Designing a minibinder against V-type sodium ATPase subunit G

The surface this binder covers is a broad, mostly nonpolar face of V-type sodium ATPase subunit G from Enterococcus hirae, where a set of strands lies between flanking helices. The binder is a helical protein of 92 residues. Every structure here is computed, and so is every verdict on binding, with no measurement behind either.

The target sequence is: MTYKIGVVGDKDSVSPFRLFGFDVQHGTTKTEIRKTIDEMAKNEYGVIYITEQCANLVPETIERYKGQLTPAIILIPSHQGTLGIGLEEIQNSVEKAVGQNIL

The starting design is: SNSSESQALMRRGLSMVTAGVLSASGLNLAGAWDLSLDENADLIESGAKSMSPKQRRKARRIAEELFDSILKAMPTEEAKEFARKVRRILNQ

Here is the predicted structure of the unmutated complex.
């Protein structure tokens, strides 16, 4: 069974992920992005990546799927995001979450 | 060159797997690109420490779906090694 993974964002940020065989869709409006995500969910996509900018246009759509096992909606930075976000900043965010749960 | 771009794309693929796995624990991180294999594995290991059994099952599903696609497209030794590490972490 061929499985599809969705990636939604602006063309420059997400087009390269077609090389992984991901279903890459770009959108610029709330309506386009919502329709794309809802269609992917209807077609049993297990994972949908979305750029932060596009996610900010559709907070209600993100919230609708937040409690569901599928699709898992996952934020990624855009091409215009900080390419220099280092391991230290990400590691600090993970450690903060783990510390709150363990300690 | 295409080879240099392919290596950068592979590293972004590893970071996408990391972001996907960590999302199962409720972490909504717009991560960073270009982390090494070991850096990504360390993040996953740290995040996995806080996962409930339900979250860990979700993380395994996400990881396997991503590895299916990534390894079919780019069956590199780096991707294979990363998959082995992630599977080991998530099956603990």
């Amino acid at each position: 069974m061929t499985y599809k993974i969705g990636v939604v964002g602006d063309k420059d940020s997400v087009s390269p992920f077609r090389l992984f065989g991901f279903d890459v869709q770009h959108g610029t409006t709330k309506t386009e992005i919502r329709k794309t995500i809802d269609e992917m969910a209807k077609n049993e996509y297990g994972v949908i990546y979305i750029t932060e900018q596009c996610a900010n246009l559709v907070p209600e759509t993100i919230e609708r799927y937040k409690g569901q096992l599928t699709p898992a909606i996952i934020l990624i930075p855009s091409h215009q995001g900080t390419l220099g976000i280092g391991l230290e900043e990400i590691q600090n965010s993970v450690e903060k979450a783990v510390g709150q749960n363990i300690l | 060159s295409n080879s240099s771009e392919s290596q950068a794309l592979m590293r972004r693929g590893l970071s996408m797997v990391t972001a996907g796995v960590l999302s199962a624990s409720g972490l909504n991180l717009a991560g960073a690109w270009d982390l090494s294999l070991d850096e990504n594995a360390d993040l996953i290991e740290s995040g996995a420490k806080s996962m409930s059994p339900k979250q860990r099952r979700k993380a395994r599903r996400i990881a396997e779906e991503l590895f299916d696609s990534i390894l079919k497209a780019m069956p590199t030794e780096e991707a294979k090694e990363f998959a082995r590490k992630v599977r080991r972490i998530l099956n603990q």

At the start, the binder's first and fourth helices lie over the target's Phe17, Phe20, Phe22 and Tyr49. Its second helix meets target Glu52 and Ile76, and its third follows the target helix carrying Leu87, Ile90 and Val98. Each step makes one or more replacements in the running best, and they are carried forward only if the prediction improves.

What happens on changing serine 46 to leucine? The serine, in the binder's third helix, only grazes target Val94 and Val98. The variant is a better predicted binder and becomes the running best. Leu46 rests against target Val94 and Glu95, probably because a longer nonpolar side chain spans a gap that serine leaves open.

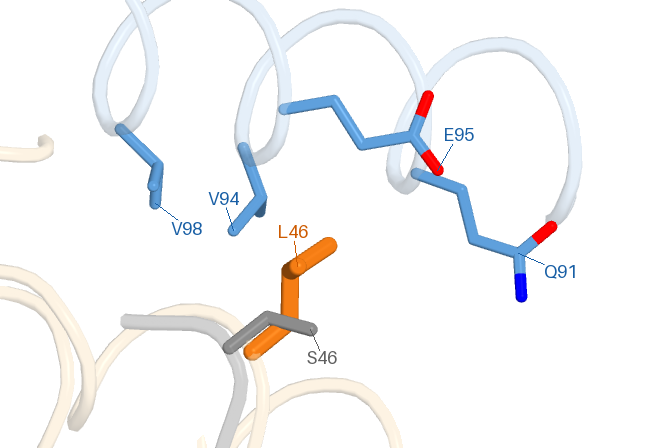
Serine 46 to leucine, with the old side chain gray, the new one orange, and target Gln91, Val94, Glu95 and Val98 blue. Throughout, dashed lines are the polar contacts of just the one model drawn; the text goes by what most predictions agree on, which may be fewer bonds.

How does methionine 74 to valine fare? This loop residue, just past the fourth helix, touches target Phe20. The result is a slightly poorer predicted binder. Valine keeps that contact, so the cause is unclear, though a short, branched side chain may fit the ring less closely.

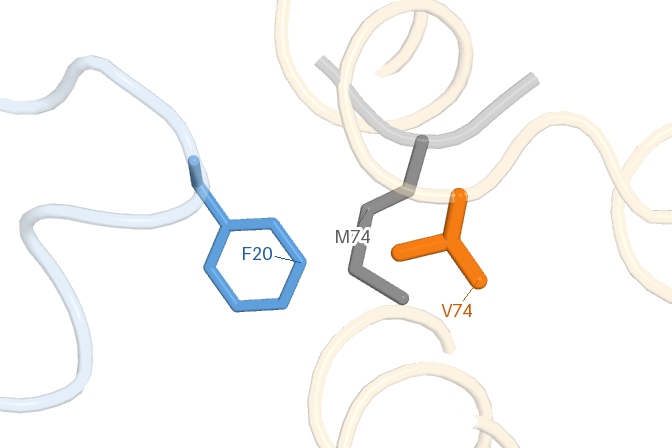
Methionine 74 to valine, beside target Phe20.

What about alanine 30 to leucine, in the second helix, where alanine sits against target Glu52, Leu75 and Ile76? This gives a poorer predicted binder. Leucine keeps those neighbors and reaches target Ile85, but binder Trp33 leaves target Ile76, suggesting that the added bulk disturbs nearby packing.

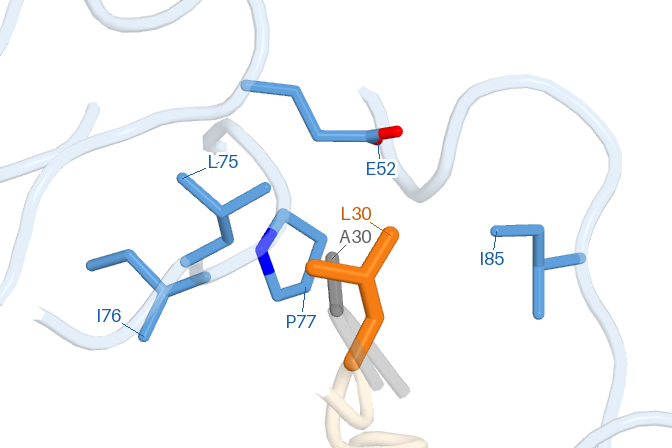
Alanine 30 to leucine, among target Glu52, Leu75, Ile76 and Ile85.

Does changing leucine 29 to methionine matter? From its loop, the leucine brushes target Leu75, Ile90, Ser93 and Val94. The design is a poorer predicted binder. Methionine settles on target Ile90 and Val94, but losses elsewhere, including binder Arg12 against target Phe17, may outweigh that gain.

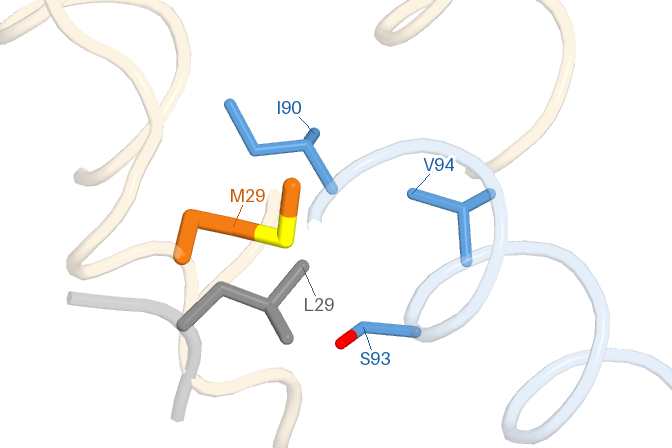
Leucine 29 to methionine, near target Ile90, Ser93 and Val94.

What comes of combining valine 17 to glutamine, asparagine 28 to methionine and isoleucine 62 to valine? In the binder, first-helix Val17 grazes target Tyr49, loop residue Asn28 touches target Leu75, and fourth-helix Ile62 meets target Val47 and Ala72. Together they make a far poorer predicted binder. It cannot be placed reliably on the target, so there are no new contacts to interpret and no single replacement to blame.

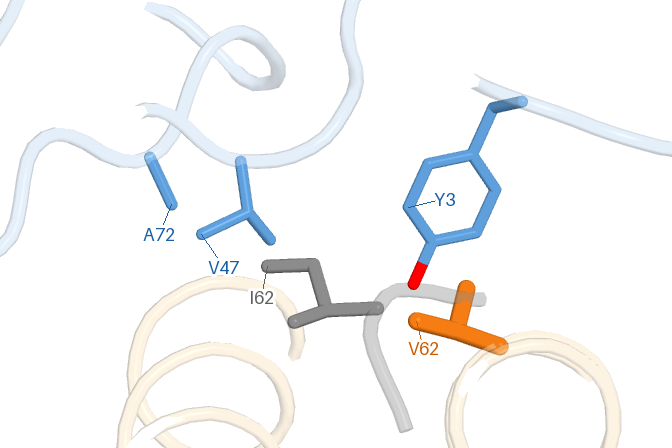
Isoleucine 62 to valine, with target Tyr3, Val47 and Ala72.

What does lysine 54 to isoleucine do? This fourth-helix lysine has no lasting contact with the target. Predicted binding is about the same, and the running best stays. Isoleucine also finds no steady partner, which probably explains why the change from charged to nonpolar matters so little.

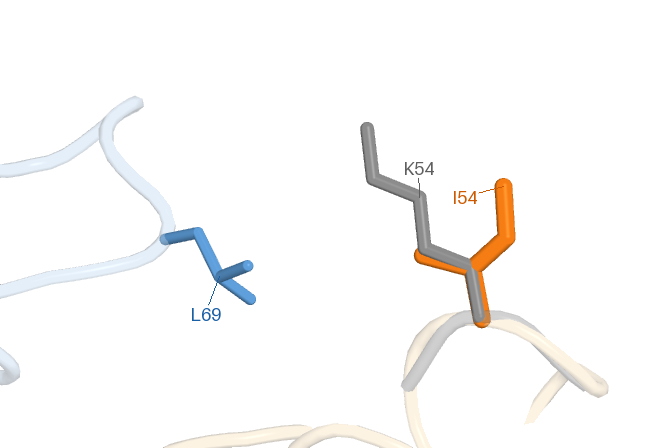
Lysine 54 to isoleucine, with target Leu69.

How does the design respond to asparagine 28 to tyrosine, in the loop that touches target Leu75? It becomes a far poorer predicted binder. Tyrosine keeps that contact and hydrogen bonds to target Glu52, yet binder Trp33 loses target Phe17 and binder Leu27 loses target Ala97. Making room for the ring may cost more than the hydrogen bond returns.

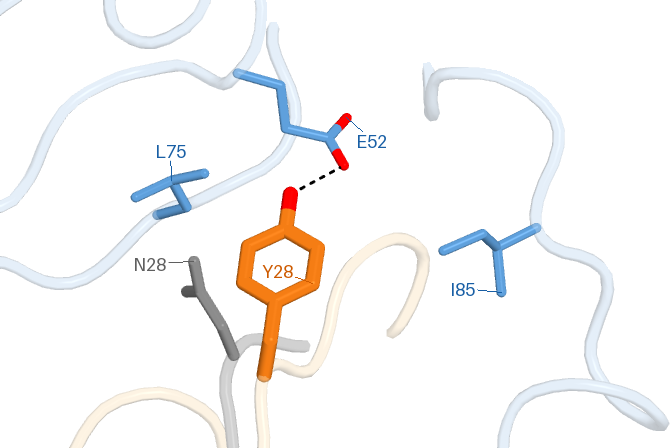
Asparagine 28 to tyrosine, beside target Glu52, Leu75 and Ile85.

And valine 17 to leucine, where the first helix lightly touches target Tyr49? The outcome is a far poorer predicted binder. Leucine gains no firmer hold on the tyrosine, while binder Leu9 loses target Pro16 and binder Trp33 loses target Phe17. Valine's shape may help position the binder's own helices, though the local contacts do not establish that.

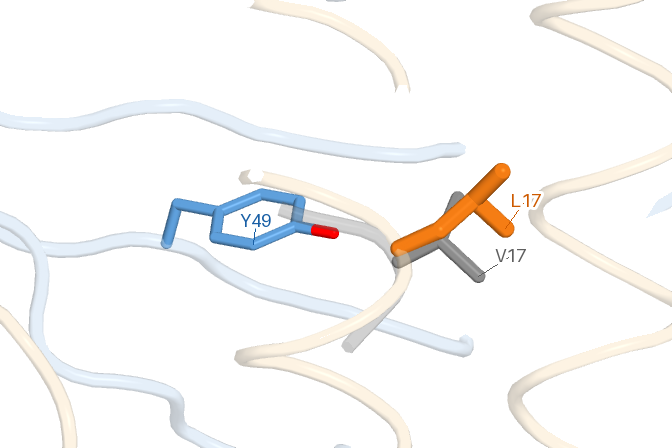
Valine 17 to leucine, next to target Tyr49.

What follows from serine 50 to lysine? The serine lies in the third helix against target Val98. This variant is a poorer predicted binder. Lysine still touches the valine, but binder Glu39 and Leu43 come away from target Leu87. A long, charged side chain beside a nonpolar one may shift the helix.

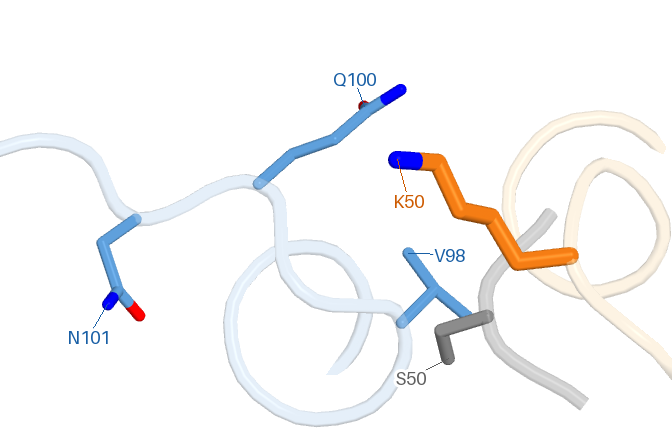
Serine 50 to lysine, near target Val98, Gln100 and Asn101.

What if leucine 35 to phenylalanine, leucine 43 to valine and aspartate 68 to threonine come together? Binder Leu35, in a loop, touches target Leu87, and third-helix Leu43 touches target Leu87, Ile90 and Gln91. Fourth-helix Asp68 has no regular target partner. The combination is a far poorer predicted binder, with no trustworthy model of the complex. Reshaping both leucines could spoil their shared patch, but the replacements cannot be judged separately.

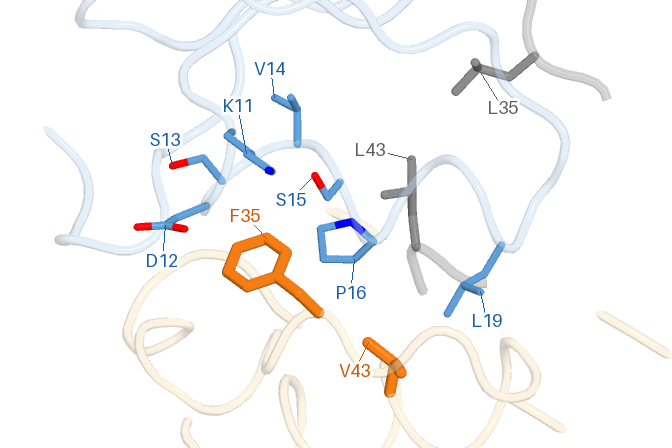
Leucine 35 to phenylalanine and leucine 43 to valine, with the old binder overlaid on the new pose, near target Lys11 through Pro16 and Leu19.

How does glutamate 65 to asparagine play out? The glutamate, in the fourth helix, leans on target Tyr3. The variant is a comparable predicted binder and is not kept. Asparagine holds that contact and hydrogen bonds to the tyrosine's backbone, but binder Lys58 and Arg61 lose hydrogen bonds to the target backbone, so the effects may cancel.

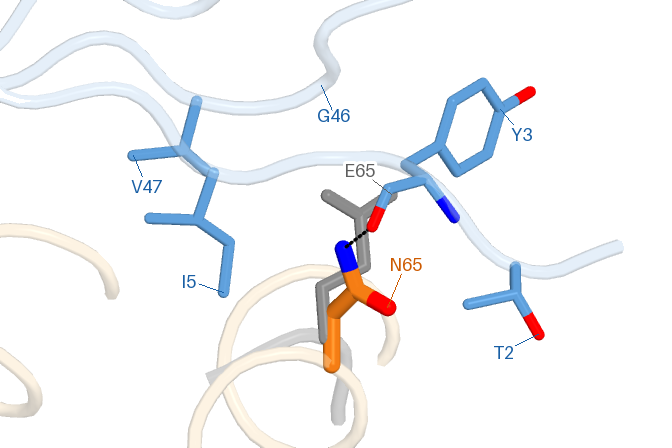
Glutamate 65 to asparagine, with target Tyr3, Ile5 and Val47.

What is the joint effect of leucine 9 to lysine, methionine 16 to alanine and leucine 46 back to serine? In the first helix, Leu9 covers target Pro16, Phe17, Leu19 and Phe20, while Met16 meets target Phe17, Phe22 and Tyr49. Binder Leu46 rests on target Val94 and Glu95. The result is a poorer predicted binder. Lys9 retains only target Leu19, Ala16 retains only target Tyr49, and Ser46 now meets target Ile102 and the backbone of Leu103. Lost nonpolar packing is a likely cause, though this step cannot divide it among the replacements.

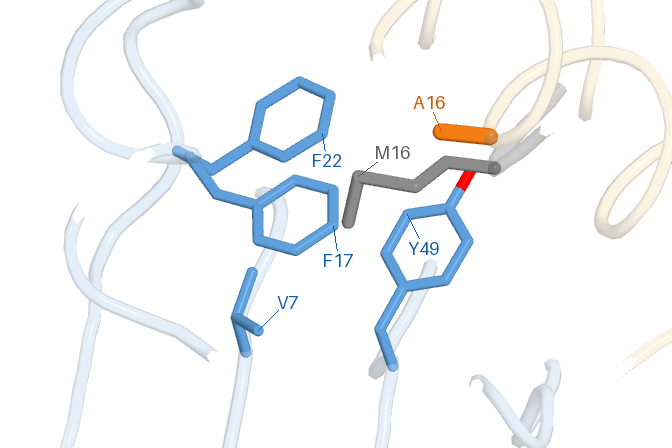
Methionine 16 to alanine, with target Val7, Phe17, Phe22 and Tyr49.

What does methionine 16 to alanine do alone, at its seat among target Phe17, Phe22 and Tyr49? It too yields a poorer predicted binder. Alanine still touches target Tyr49 and hydrogen bonds to it through the binder backbone, but reaches neither phenylalanine. Methionine's value therefore seems to lie in a long, flexible side chain that fills the space between the rings.

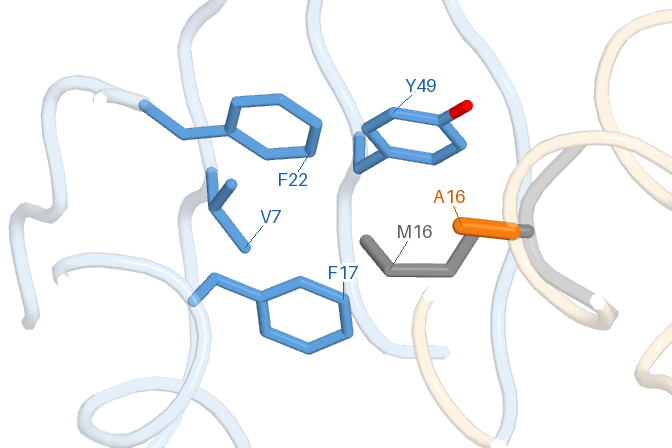
Methionine 16 to alanine, facing target Val7, Phe17, Phe22 and Tyr49.

Where does leucine 35 to methionine lead, in the loop touching target Leu87? It leads to a poorer predicted binder. Methionine contacts target Leu83 instead, and nearby binder Trp33 trades target Phe17 for Gly81 and Leu83. This stretch appears to be drawn away from the aromatic patch.

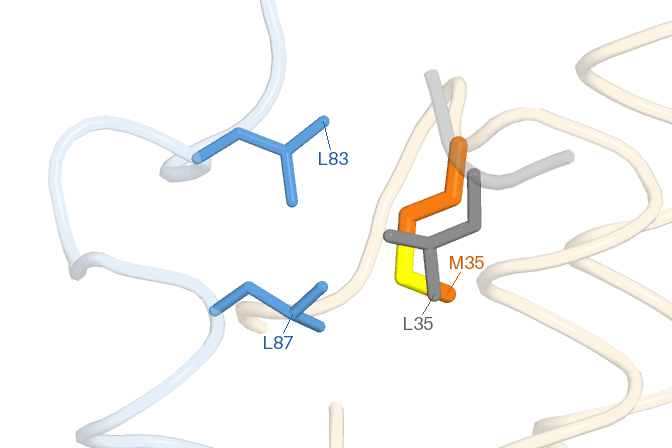
Leucine 35 to methionine, beside target Leu83 and Leu87.

How about leucine 9 to glutamate, where the first helix covers target Pro16, Phe17, Leu19 and Phe20? This is a far poorer predicted binder. Of those target residues only Leu19 stays in contact, and binder Trp33 loses target Phe17 and Ile76. A charge is costly to bury, which probably explains why glutamate, like lysine earlier, leaves most of the patch.

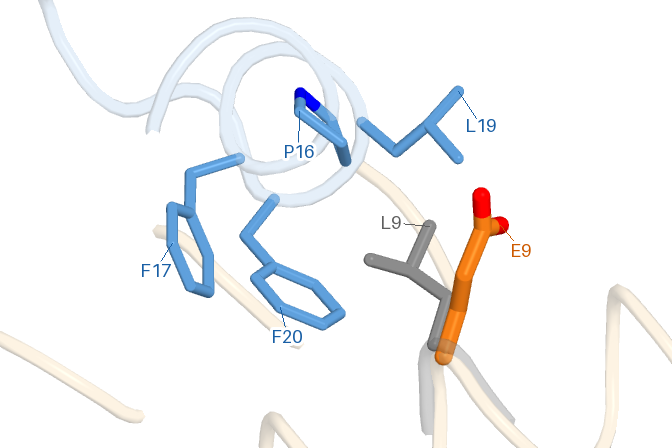
Leucine 9 to glutamate, with target Pro16, Phe17, Leu19 and Phe20.

What happens with glutamate 65 to alanine, at the fourth-helix contact with target Tyr3? The design is a better predicted binder and takes over as the running best. Alanine keeps the contact, binder Ile62 joins it on the tyrosine, and binder Lys58 moves its hydrogen bond from the backbone of target Gln68 to that of Leu69. Since asparagine changes little, removing the charge seems insufficient. Alanine's small size and preference for helices may be what helps.

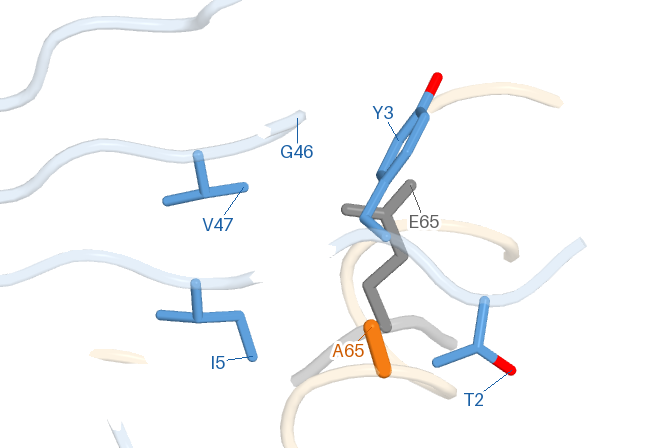
Glutamate 65 to alanine, near target Tyr3, Ile5 and Val47.

How do leucine 66 to valine, serine 69 to threonine and isoleucine 70 to tyrosine fare together? Along the fourth helix, Leu66 touches target Ile5, Phe22 and Tyr49, Ser69 touches target Phe22, and Ile70 touches target Phe20 and Phe22. They produce a far poorer predicted binder. Val66 keeps only target Phe22, Thr69 adds target Gly21, and Tyr70 keeps only target Phe20. Shorter reach toward the strands and crowding by the new ring are both plausible causes, and neither is tested alone.

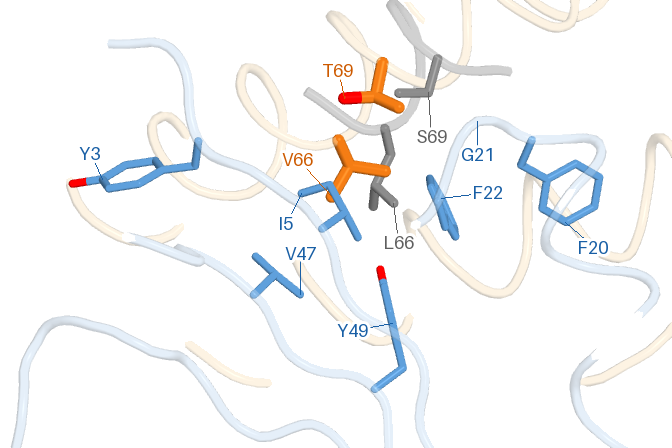
Leucine 66 to valine and serine 69 to threonine, with target Ile5, Phe20, Gly21, Phe22 and Tyr49.

Does serine 23 to threonine make a difference? In the running best, this first-helix serine touches target Ile74. Predicted binding is essentially unchanged, so serine stays. Threonine meets the same isoleucine, and its extra methyl group apparently adds little.

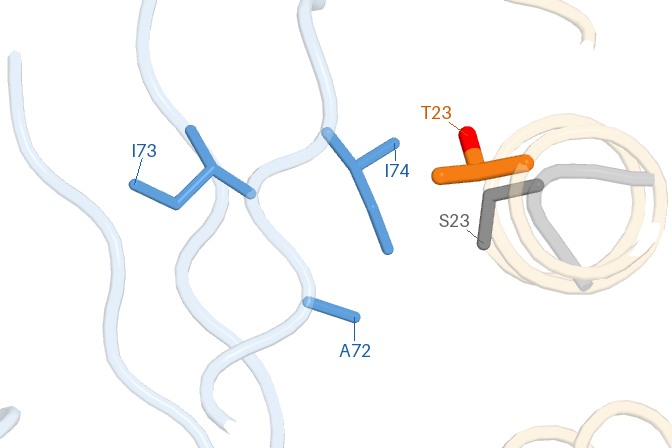
Serine 23 to threonine, beside target Ala72, Ile73 and Ile74.

What results from alanine 19 to leucine, alanine 30 to threonine and serine 69 to methionine? In the binder, first-helix Ala19 grazes target Ile74, Ala30 touches target Glu52 and Leu75, and Ser69 touches target Phe22. This variant is a better predicted binder, and all three replacements are kept. Binder Leu19 reaches target Ile76. Thr30 hydrogen bonds to target Glu52 while touching Leu75 and Ile76, and binder Met69 stretches across target Ile5, Gly21 and Phe22. Fuller packing and a polar partner for the glutamate could both help, but no replacement can be credited individually.

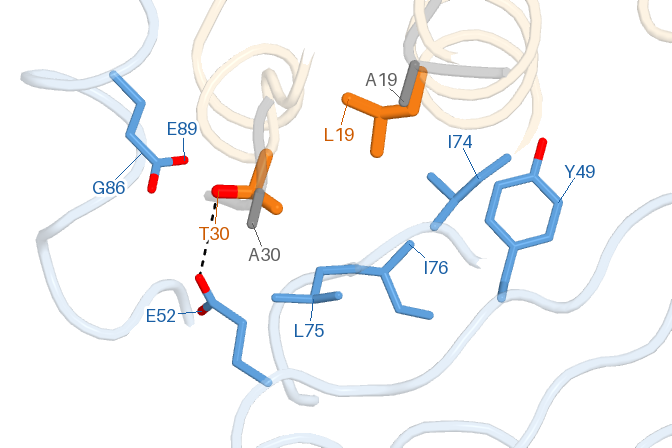
Alanine 30 to threonine and alanine 19 to leucine, among target Tyr49, Glu52, Ile74, Leu75 and Ile76.

That design is the best overall, carrying Leu19, Thr30, Leu46, Ala65 and Met69. It is a far better predicted binder than the start, and its interface is modelled with confidence.

Its sequence is: SNSSESQALMRRGLSMVTLGVLSASGLNLTGAWDLSLDENADLIELGAKSMSPKQRRKARRIAEALFDMILKAMPTEEAKEFARKVRRILNQ

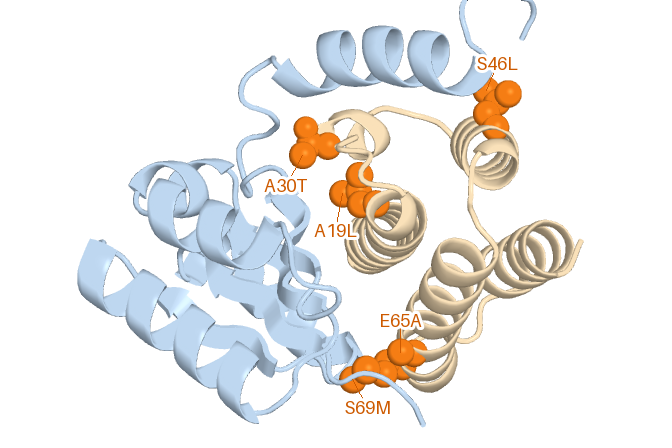
The final complex, with the target pale blue, the binder pale orange, and side chains that differ from the start as orange spheres.

Against this target, the predictions favor nonpolar side chains long enough to cover its aromatic patch of Phe17, Phe20, Phe22 and Tyr49. Binder Leu9 and Met16 have the most direct support, and Trp33, Leu66, Met69, Ile70 and Met74 complete the cover in the model. Around that center, they favor leucine at binder position 46 against target Val94, and a small alanine at position 65 against target Tyr3. Binder Leu19 by target Ile76 and a hydrogen-bonding Thr30 by target Glu52 are favored as part of a set with Met69.

The predictions argue against a charge at binder positions 9 and 50, a shortened side chain at 16, and bulk such as tyrosine at 28 or leucine at 30. They also favor keeping binder Val17, Leu29 and Leu35, where even similar side chains do worse. Several poorer variants gain a local contact while binder Trp33 leaves target Phe17, so the additions to prefer are those that keep the aromatic patch covered.